User: The target is the hydrogenase maturation factor HypA from Rhodothermus: MHELSIARELVRLIEAEARRAGARRVRSARVVLGARSHVSAEILQFYVTHLLDPEGPAAGLVLTCERQPMRFRCGPCRIDYEPSETDWRCPRCGRIGELLETGDEVFLESLEIECAPQPNT

The starting design is this nanobody: EVQLVESGGGLVQAGGSLRLSCAASGRTVSRYAMGWFRQAPGKERTFVARIWGRDGSTYYADSVKGRFTISRDNAKNTVYLQMNSLKPEDTAIYYCAAERLNVFSDEYAYWGQGTQVTVSS

A model of the two together, with the target as the first chain:
């Protein structure tokens, strides 16, 4: 039930942010899935769609998932790289770089919100 | 660790304008959900505006829609709040926040020290 627990928390975050902003509609959400989280985007999308309040502003939103691998930066070589699970060394110089992304997080990266009462262009 | 410093507050007459700045340091905040919040005397801190890092999506509390504009300059690691048509009700300490809306933790929120905005009649 890994994806179900994640989906419940993600729905909580989306609905809380929608309430904070006074949203009439949430059209889309972008979620970052760390590659090391081992979360299926398809299963997550299924659960989120079915857990959202069908009477709420986020009913029917389009959920987009972006995978985020582990990332390092090698300062001397001025490159960013994705290490293997067993070898974190820079492919150019063999030094261990600076960690940029752990690849194990799941987080809400953006929402597209409509605020119905105010006319916009 | 992220450090946030607000500036640009002050005293202004009703109908006037101010521009707040929030300079981030310690790491880039390009993937954080940046926001402005405010706290009037004796009240709880409330949401003002949000800007998402990757796609630049924005939304506002109903009380400031059409008057306030949030923006960001990723090259300067800085977020702005342009406040127009100011009202005495806008009087508050304004706080910048950087949030990572992470499923596995309740919040990772970094807050600035606040900048006072006072709107006189």
């Amino acid at each position: 039930m890994h994806e179900l627990s994640i989906a419940r928390e993600l729905v909580r975050l989306i609905e809380a942010e929608a309430r904070r902003a006074g949203a009439r509609r949430v059209r889309s959400a972008r979620v970052v899935l760390g590659a090391r989280s081992h979360v299926s985007a398809e299963i997550l999308q299924f659960y989120v769609t079915h857990l959202l309040d069908p009477e709420g502003p986020a009913a029917g939103l389009v959920l987009t998932c972006e995978r985020q691998p582990m990332r390092f930066r090698c300062g001397p070589c001025r490159i960013d790289y994705e290490p293997s699970e067993t070898d974190w060394r820079c492919p150019r110089c063999g030094r261990i770089g600076e960690l940029l992304e752990t690849g194990d997080e799941v987080f809400l990266e953006s929402l597209e919100i409509e605020c119905a009462p105010q006319p916009n262009t | 660790e992220v450090q946030l410093v607000e500036s640009g507050g002050g005293l202004v007459q009703a109908g006037g304008s101010l521009r707040l700045s929030c300079a981030a340091s310690g790491r880039t905040v390009s993937r954080y959900a940046m926001g402005w919040f405010r706290q009037a005397p004796g009240k709880e801190r409330t949401f003002v505006a949000r800007i998402w890092g990757r796609d630049g999506s924005t939304y506002y509390a109903d009380s400031v829609k059409g008057r306030f504009t949030i923006s960001r300059d990723n090259a300067k690691n800085t977020v702005y709040l342009q406040m127009n048509s100011l009202k005495p009700e806008d009087t508050a300490i304004y706080y910048c926040a950087a949030e990572r809306l992470n499923v596995f933790s309740d919040e990772y929120a970094y807050w600035g020290q606040g900048t006072q905005v006072t709107v006189s009649s």

How does it sit on the target?

Reply: It lies across a helix and a neighboring strand of HypA. With each chain numbered sequentially, not by an antibody scheme, CDR3 residues Leu101 and Val103 form backbone hydrogen bonds with target Leu108 and Val106. Trp52 in CDR2 rests between the helix and strand, and several binder arginines pair with target glutamates. All structures and binding effects here are computed predictions, not experimental measurements.

User: Call the best design so far the template. What happens to a candidate with Y59R and N102L?

Reply: Binder Tyr59 hydrogen-bonds to target Glu17 and lies against Ala21 and Ile113, while binder Asn102 hydrogen-bonds to target Glu105. The pair is predicted to be strongly deleterious. No reliable binding arrangement emerges. Losing both hydrogen bonds may matter, but neither edit can be blamed alone.

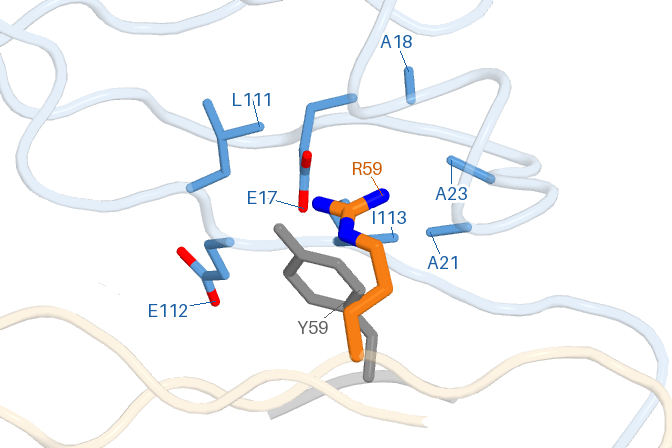
Y59R laid onto the earlier pose, with the old side chain gray, the new one orange, and target residues including Glu17, Ala21 and Ile113 blue. Each close-up shows one of several predicted models, with close polar atoms joined by dashes; the text goes by what most predictions agree on, which may be fewer bonds.

User: What about W52F?

Reply: Binder Trp52 touches target Glu17 and the strand from Leu108 to Leu111. The edit is predicted to be neutral, so the template stays. Phenylalanine keeps target Glu109 through Leu111 but gives up Glu17 and Leu108, which suggests that a smaller aromatic ring covers the essential surface.

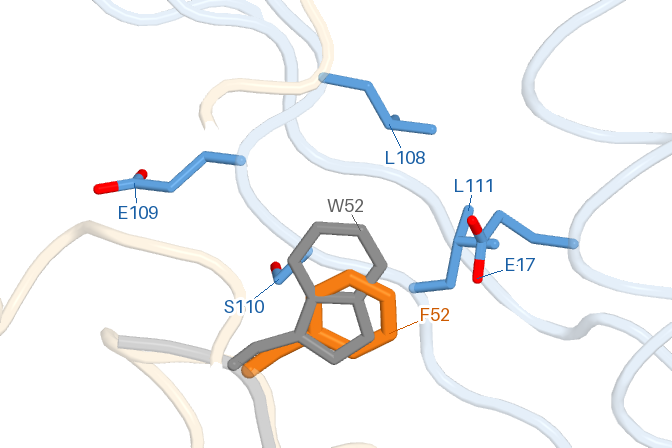
W52F beside target Glu17 and Leu108 through Leu111.

User: And W52M together with L101W?

Reply: Besides replacing that same ring, this changes binder Leu101, which meets target Leu108 through both packing and a backbone hydrogen bond. The calculation heavily disfavors the candidate and cannot place it with confidence. Methionine may be a poor substitute for a flat ring, or tryptophan may crowd the paired backbones.

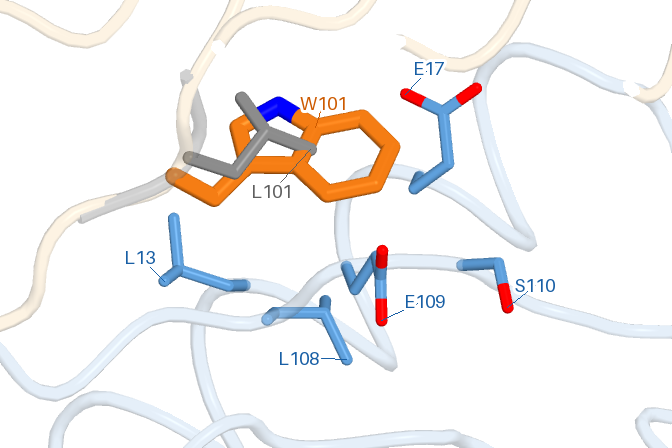
L101W near target Leu13, Glu17 and Leu108.

User: How does R50W fare?

Reply: Binder Arg50 forms a salt bridge with target Glu17, though it also lies near the positive target Arg20. The edit is predicted to impair binding severely, and no dependable complex results. The salt bridge is probably worth more than any relief from repulsion, and the broad ring may also fit badly.

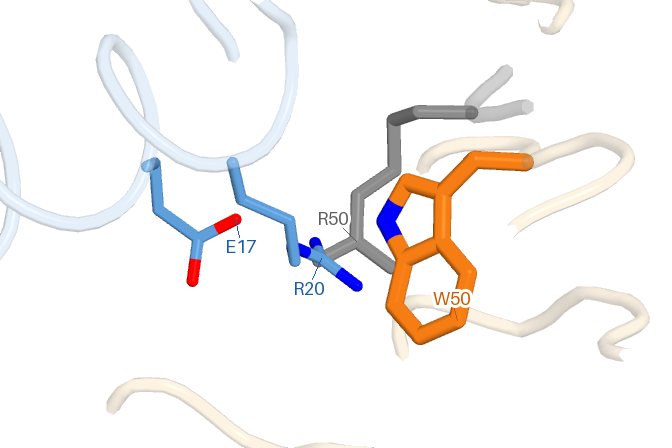
R50W with target Glu17 and Arg20.

User: What does R100H do?

Reply: Binder Arg100 forms salt bridges with target Glu101 and Glu105 and leans on Phe107. Histidine is predicted to be very harmful, leaving the pose uncertain. Being shorter and mostly uncharged, it probably cannot engage both glutamates.

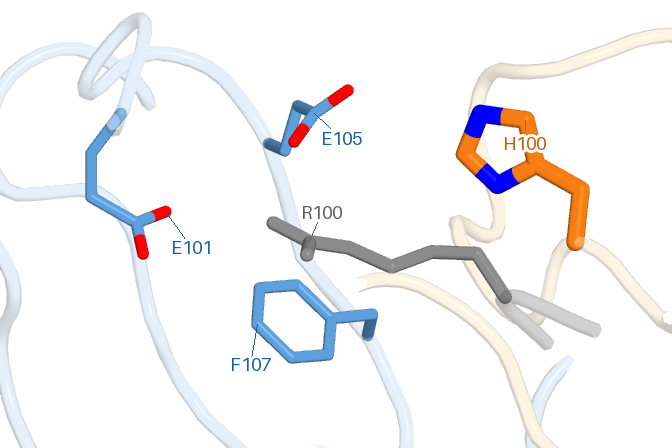
R100H with target Glu101, Glu105 and Phe107.

User: Suppose the candidate has R54V and V103Y.

Reply: Binder Arg54 pairs with target Glu109, and binder Val103 nestles among target Ile6, Glu9, Leu10 and Val106. This combination is strongly disfavored by the calculation. Without a trustworthy pose the cause is open: tyrosine may be too large for the hollow, the lost salt bridge may matter, or both.

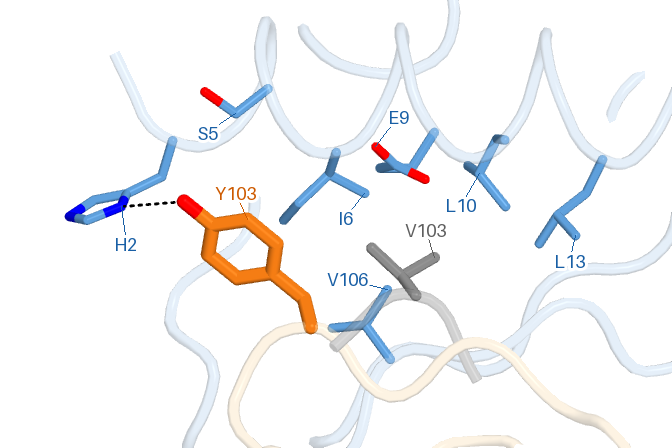
V103Y among target Ile6, Glu9, Leu10 and Val106.

User: What comes of S57I?

Reply: Binder Ser57 only grazes target Leu111. The edit is predicted to be beneficial, and this candidate becomes the template. Isoleucine reaches target Ile113, plausibly burying hydrophobic surface that serine leaves uncovered. Elsewhere, binder Arg27 gains packing and a hydrogen bond to the backbone of target Leu100, while framework Phe37 and Phe47 lose contact with target Arg20, so the benefit may not be purely local.

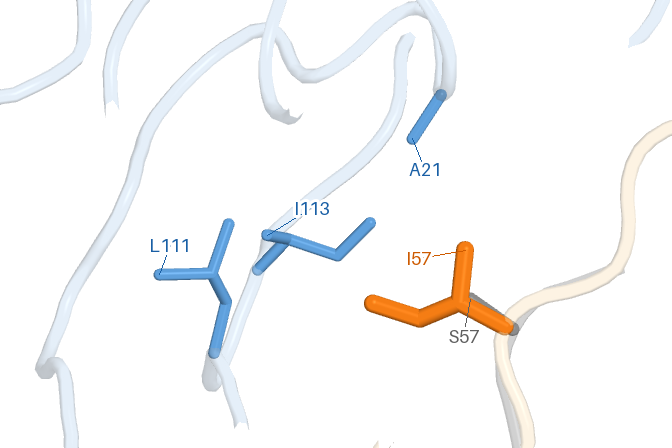
S57I near target Ala21, Leu111 and Ile113, with the old binder laid onto the new pose.

User: How about R54K with L101A?

Reply: In this template, binder Arg54 pairs with target Glu109 and touches Arg30 and Ser110. Binder Leu101 rests on target Glu17 and bonds to the Leu108 backbone. Together the edits are predicted to impair binding. Lysine loses the salt bridge and packing yet stays near the like-charged target Arg30. Alanine keeps the backbone bond and touches target Leu13 instead of Glu17. The lost charge pair is a plausible cause, though the effects are not separated.

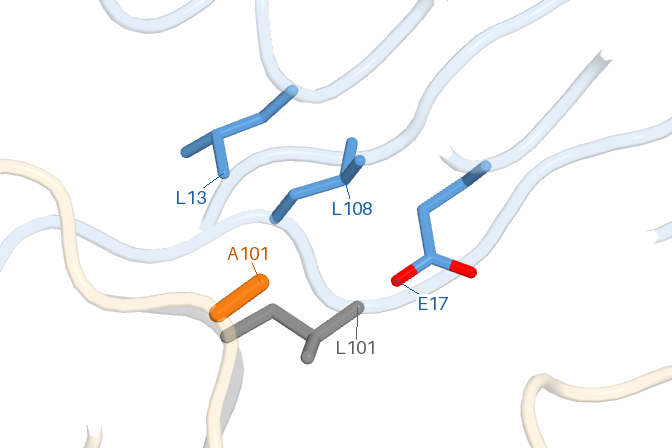
L101A with target Leu13, Glu17 and Leu108.

User: What is the prediction for V103S?

Reply: Binder Val103 contacts target Ile6, Glu9 and Val106 and bonds to the Val106 backbone. Serine is predicted to be highly deleterious, with no convincing pose. A small polar group probably cannot supply the nonpolar packing that steadies this stretch of CDR3.

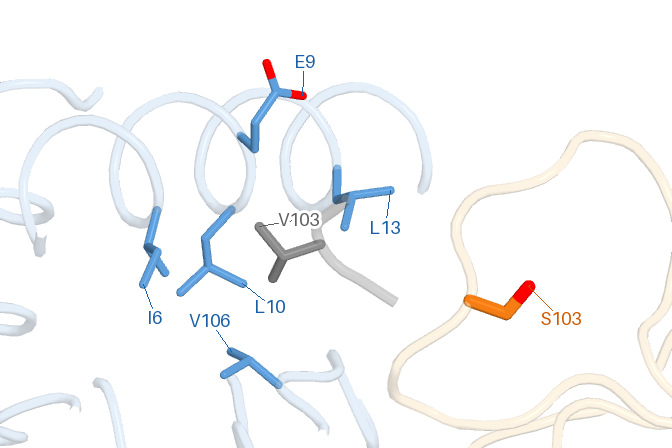
V103S laid onto the earlier pose, near target Ile6, Glu9, Leu10 and Val106.

User: And I57V?

Reply: Binder Ile57 sits against target Ile113. The calculation disfavors the edit, so isoleucine stays. Valine merely brushes target Leu111, and binder Arg54 loses its salt bridge to target Glu109. Like serine, valine seems too short for this gap, implying that reach matters as well as hydrophobicity.

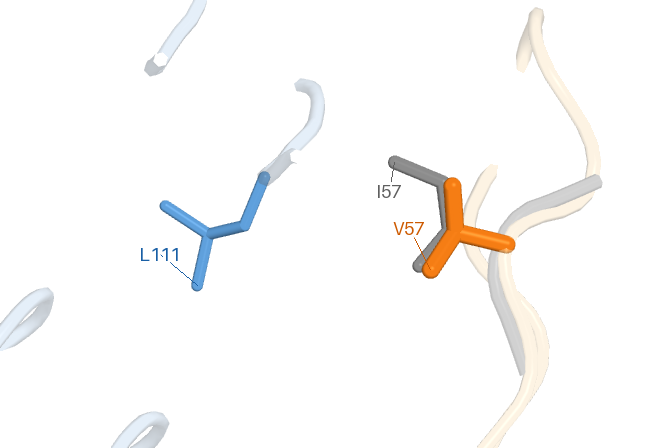
I57V beside target Leu111, with the old binder laid onto the new pose.

User: What happens with D55E and F104Y?

Reply: Binder Asp55 makes only glancing contact with target Leu111 and Glu112, while binder Phe104 lies on target Met1 and Ile6. The pair is predicted to improve binding, and both edits enter the template. Binder Glu55 now packs against target Glu112 despite their like charges, and binder Tyr104 touches target Ile6 and Val106, although binder Val103 loses its Ile6 contact. The new packing may outweigh the repulsion, but neither edit can be credited individually.

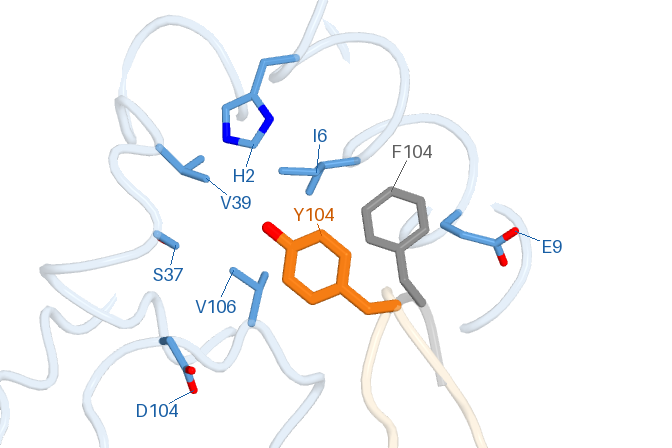
F104Y with target residues including His2, Ile6 and Val106.

User: How do E99K and S105T fare together?

Reply: Neither binder Glu99 nor Ser105 has a consistent target contact in this template. The candidate is favored by the calculation, and both edits carry forward. The new side chains make no lasting contact either. Nearby, binder Asn102 gains target Phe107 and binder Val103 regains target Ile6, while binder Tyr104 loses target Val106. These shifts do not clearly explain the gain.

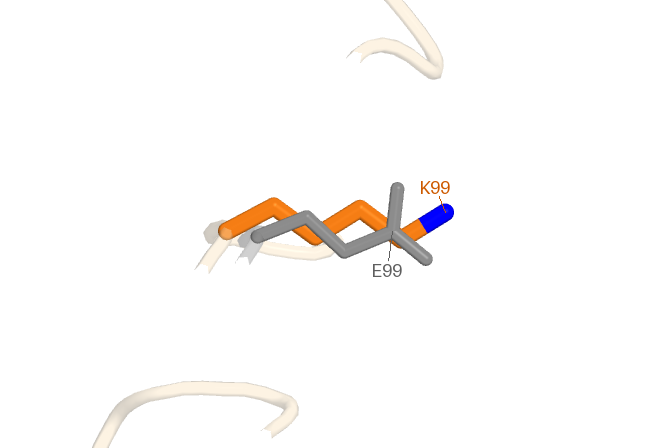
E99K, with no target residue close enough to be drawn.

User: What about E55R plus R100I?

Reply: Binder Glu55 lies against target Glu112, and binder Arg100 still engages target Glu101, Glu105 and Phe107. These edits are predicted to be very harmful. Binder Arg55 gains a salt bridge with target Glu112, and binder Ile100 touches target Glu105 and Phe107, but both salt bridges at position 100 vanish. One new charge pair apparently does not make up for them, although this candidate isolates neither edit.

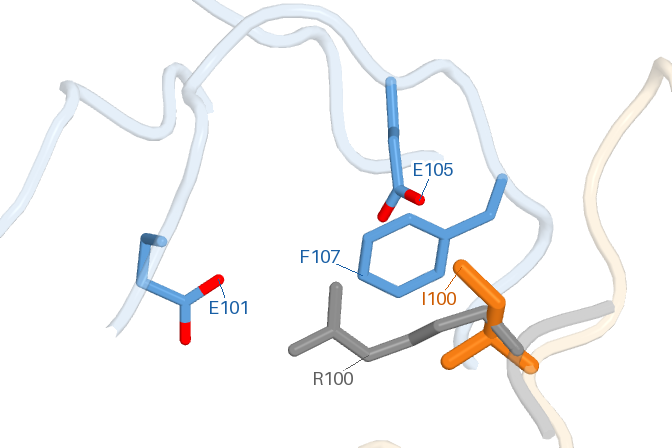
R100I with target Glu101, Glu105 and Phe107.

User: What does N102S do?

Reply: Binder Asn102 currently rests on target Phe107. Serine is predicted to be helpful and joins the template. It only skims target Leu13, Val106 and Phe107, but binder Tyr104 gains contact with target Glu105 and Val106. A smaller residue here may let the rest of the loop settle against the target.

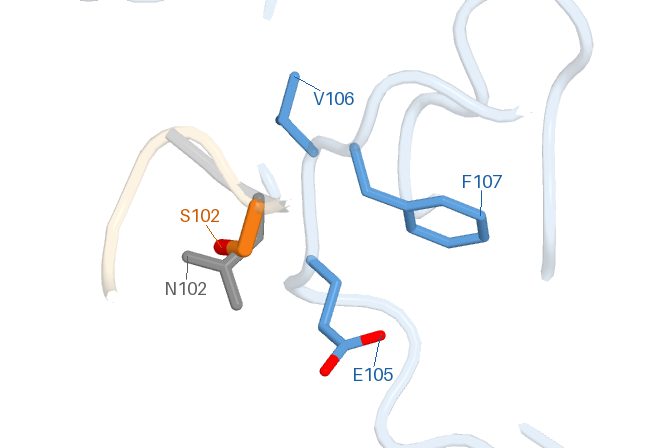
N102S beside target Glu105, Val106 and Phe107.

User: And S102Y at the same position?

Reply: Binder Ser102 has just those faint contacts with target Leu13, Val106 and Phe107. The edit is predicted to impair binding greatly. Tyrosine hydrogen-bonds to target Glu105 and packs against it and Phe107. However, binder Arg31 loses its hold on target Gln68 and Phe107, and binder Val103 loses target Leu10. The large ring seems to make its contacts at the expense of more valuable ones.

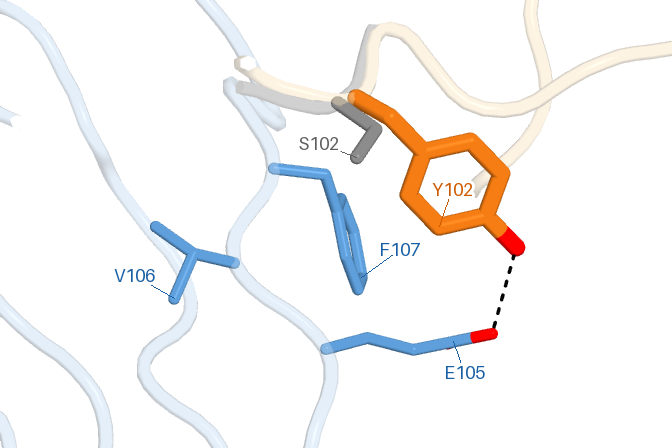
S102Y beside target Glu105, Val106 and Phe107.

User: How does R100G come out?

Reply: Binder Arg100 spans target Glu101 and Glu105 while lying on Phe107. The calculation strongly disfavors glycine, which keeps none of these contacts. Farther away, binder Trp52 loses its hydrogen bond to target Glu17, and binder Arg54 its salt bridge to target Glu109. A few contacts appear, such as binder Ile57 with target Ala21, but the arginine looks like an anchor for the wider interface.

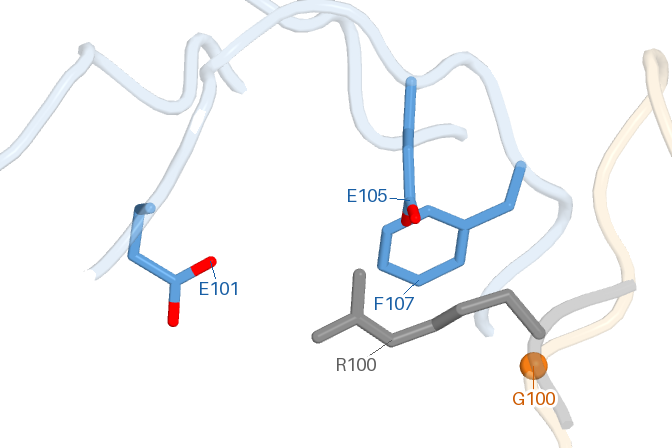
R100G with target Glu101, Glu105 and Phe107.

User: What about W52S with R100K?

Reply: Binder Trp52 hydrogen-bonds to target Glu17 and covers Leu108 through Leu111, while binder Arg100 has its two salt bridges and its contact with target Phe107. The candidate is predicted to be strongly deleterious. Serine scarcely reaches target Glu17 and leaves the strand uncovered. Lysine keeps target Glu105 and Phe107 but misses Glu101, and binder Arg54 also loses its salt bridge. Both the missing ring and the reduced charge pairing could contribute.

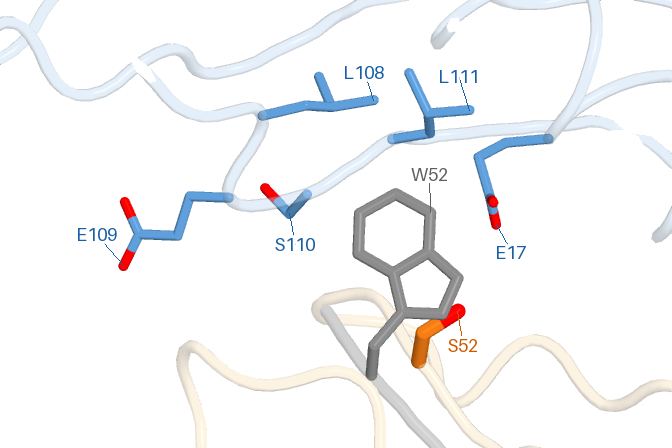
W52S beside target Glu17 and Leu108 through Leu111.

User: Which design is best overall?

Reply: It carries D55E, S57I, E99K, N102S, F104Y and S105T, and is predicted to bind far better than the starting design. Its sequence is: EVQLVESGGGLVQAGGSLRLSCAASGRTVSRYAMGWFRQAPGKERTFVARIWGREGITYYADSVKGRFTISRDNAKNTVYLQMNSLKPEDTAIYYCAAKRLSVYTDEYAYWGQGTQVTVSS

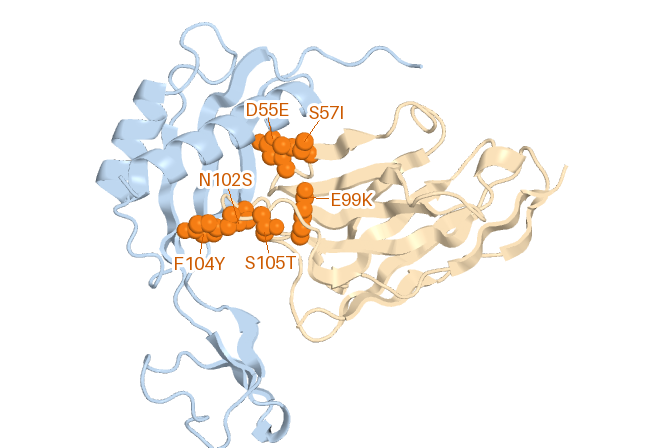
The whole final complex, with the target pale blue, the binder pale orange, and side chains that differ from the start as orange spheres.

User: What does this target want from a binder?

Reply: The predictions favor arginines facing its glutamates. Binder Arg100, spanning target Glu101 and Glu105, has the strongest support, followed by binder Arg50 at target Glu17. Binder Arg31 and Arg54 add salt bridges to target Glu109, though their individual worth is not isolated.

They also favor CDR3 backbone pairing with target Val106 and Leu108, surrounded by well-sized nonpolar groups. On the binder, that means valine at 103, an isoleucine at 57 long enough to reach target Ile113, and an aromatic ring at 52, where phenylalanine is predicted to be harmless in the starting design. Position 102 does best with a small serine. Binder Glu55 with Tyr104, and Lys99 with Thr105, are supported only as pairs.

The predictions argue against replacing the anchoring arginines, shortening residue 57, putting serine at 103 or a bulky ring at 102, and probably against removing the ring at 52. An added contact is unlikely to help if it disturbs those that already carry the interface.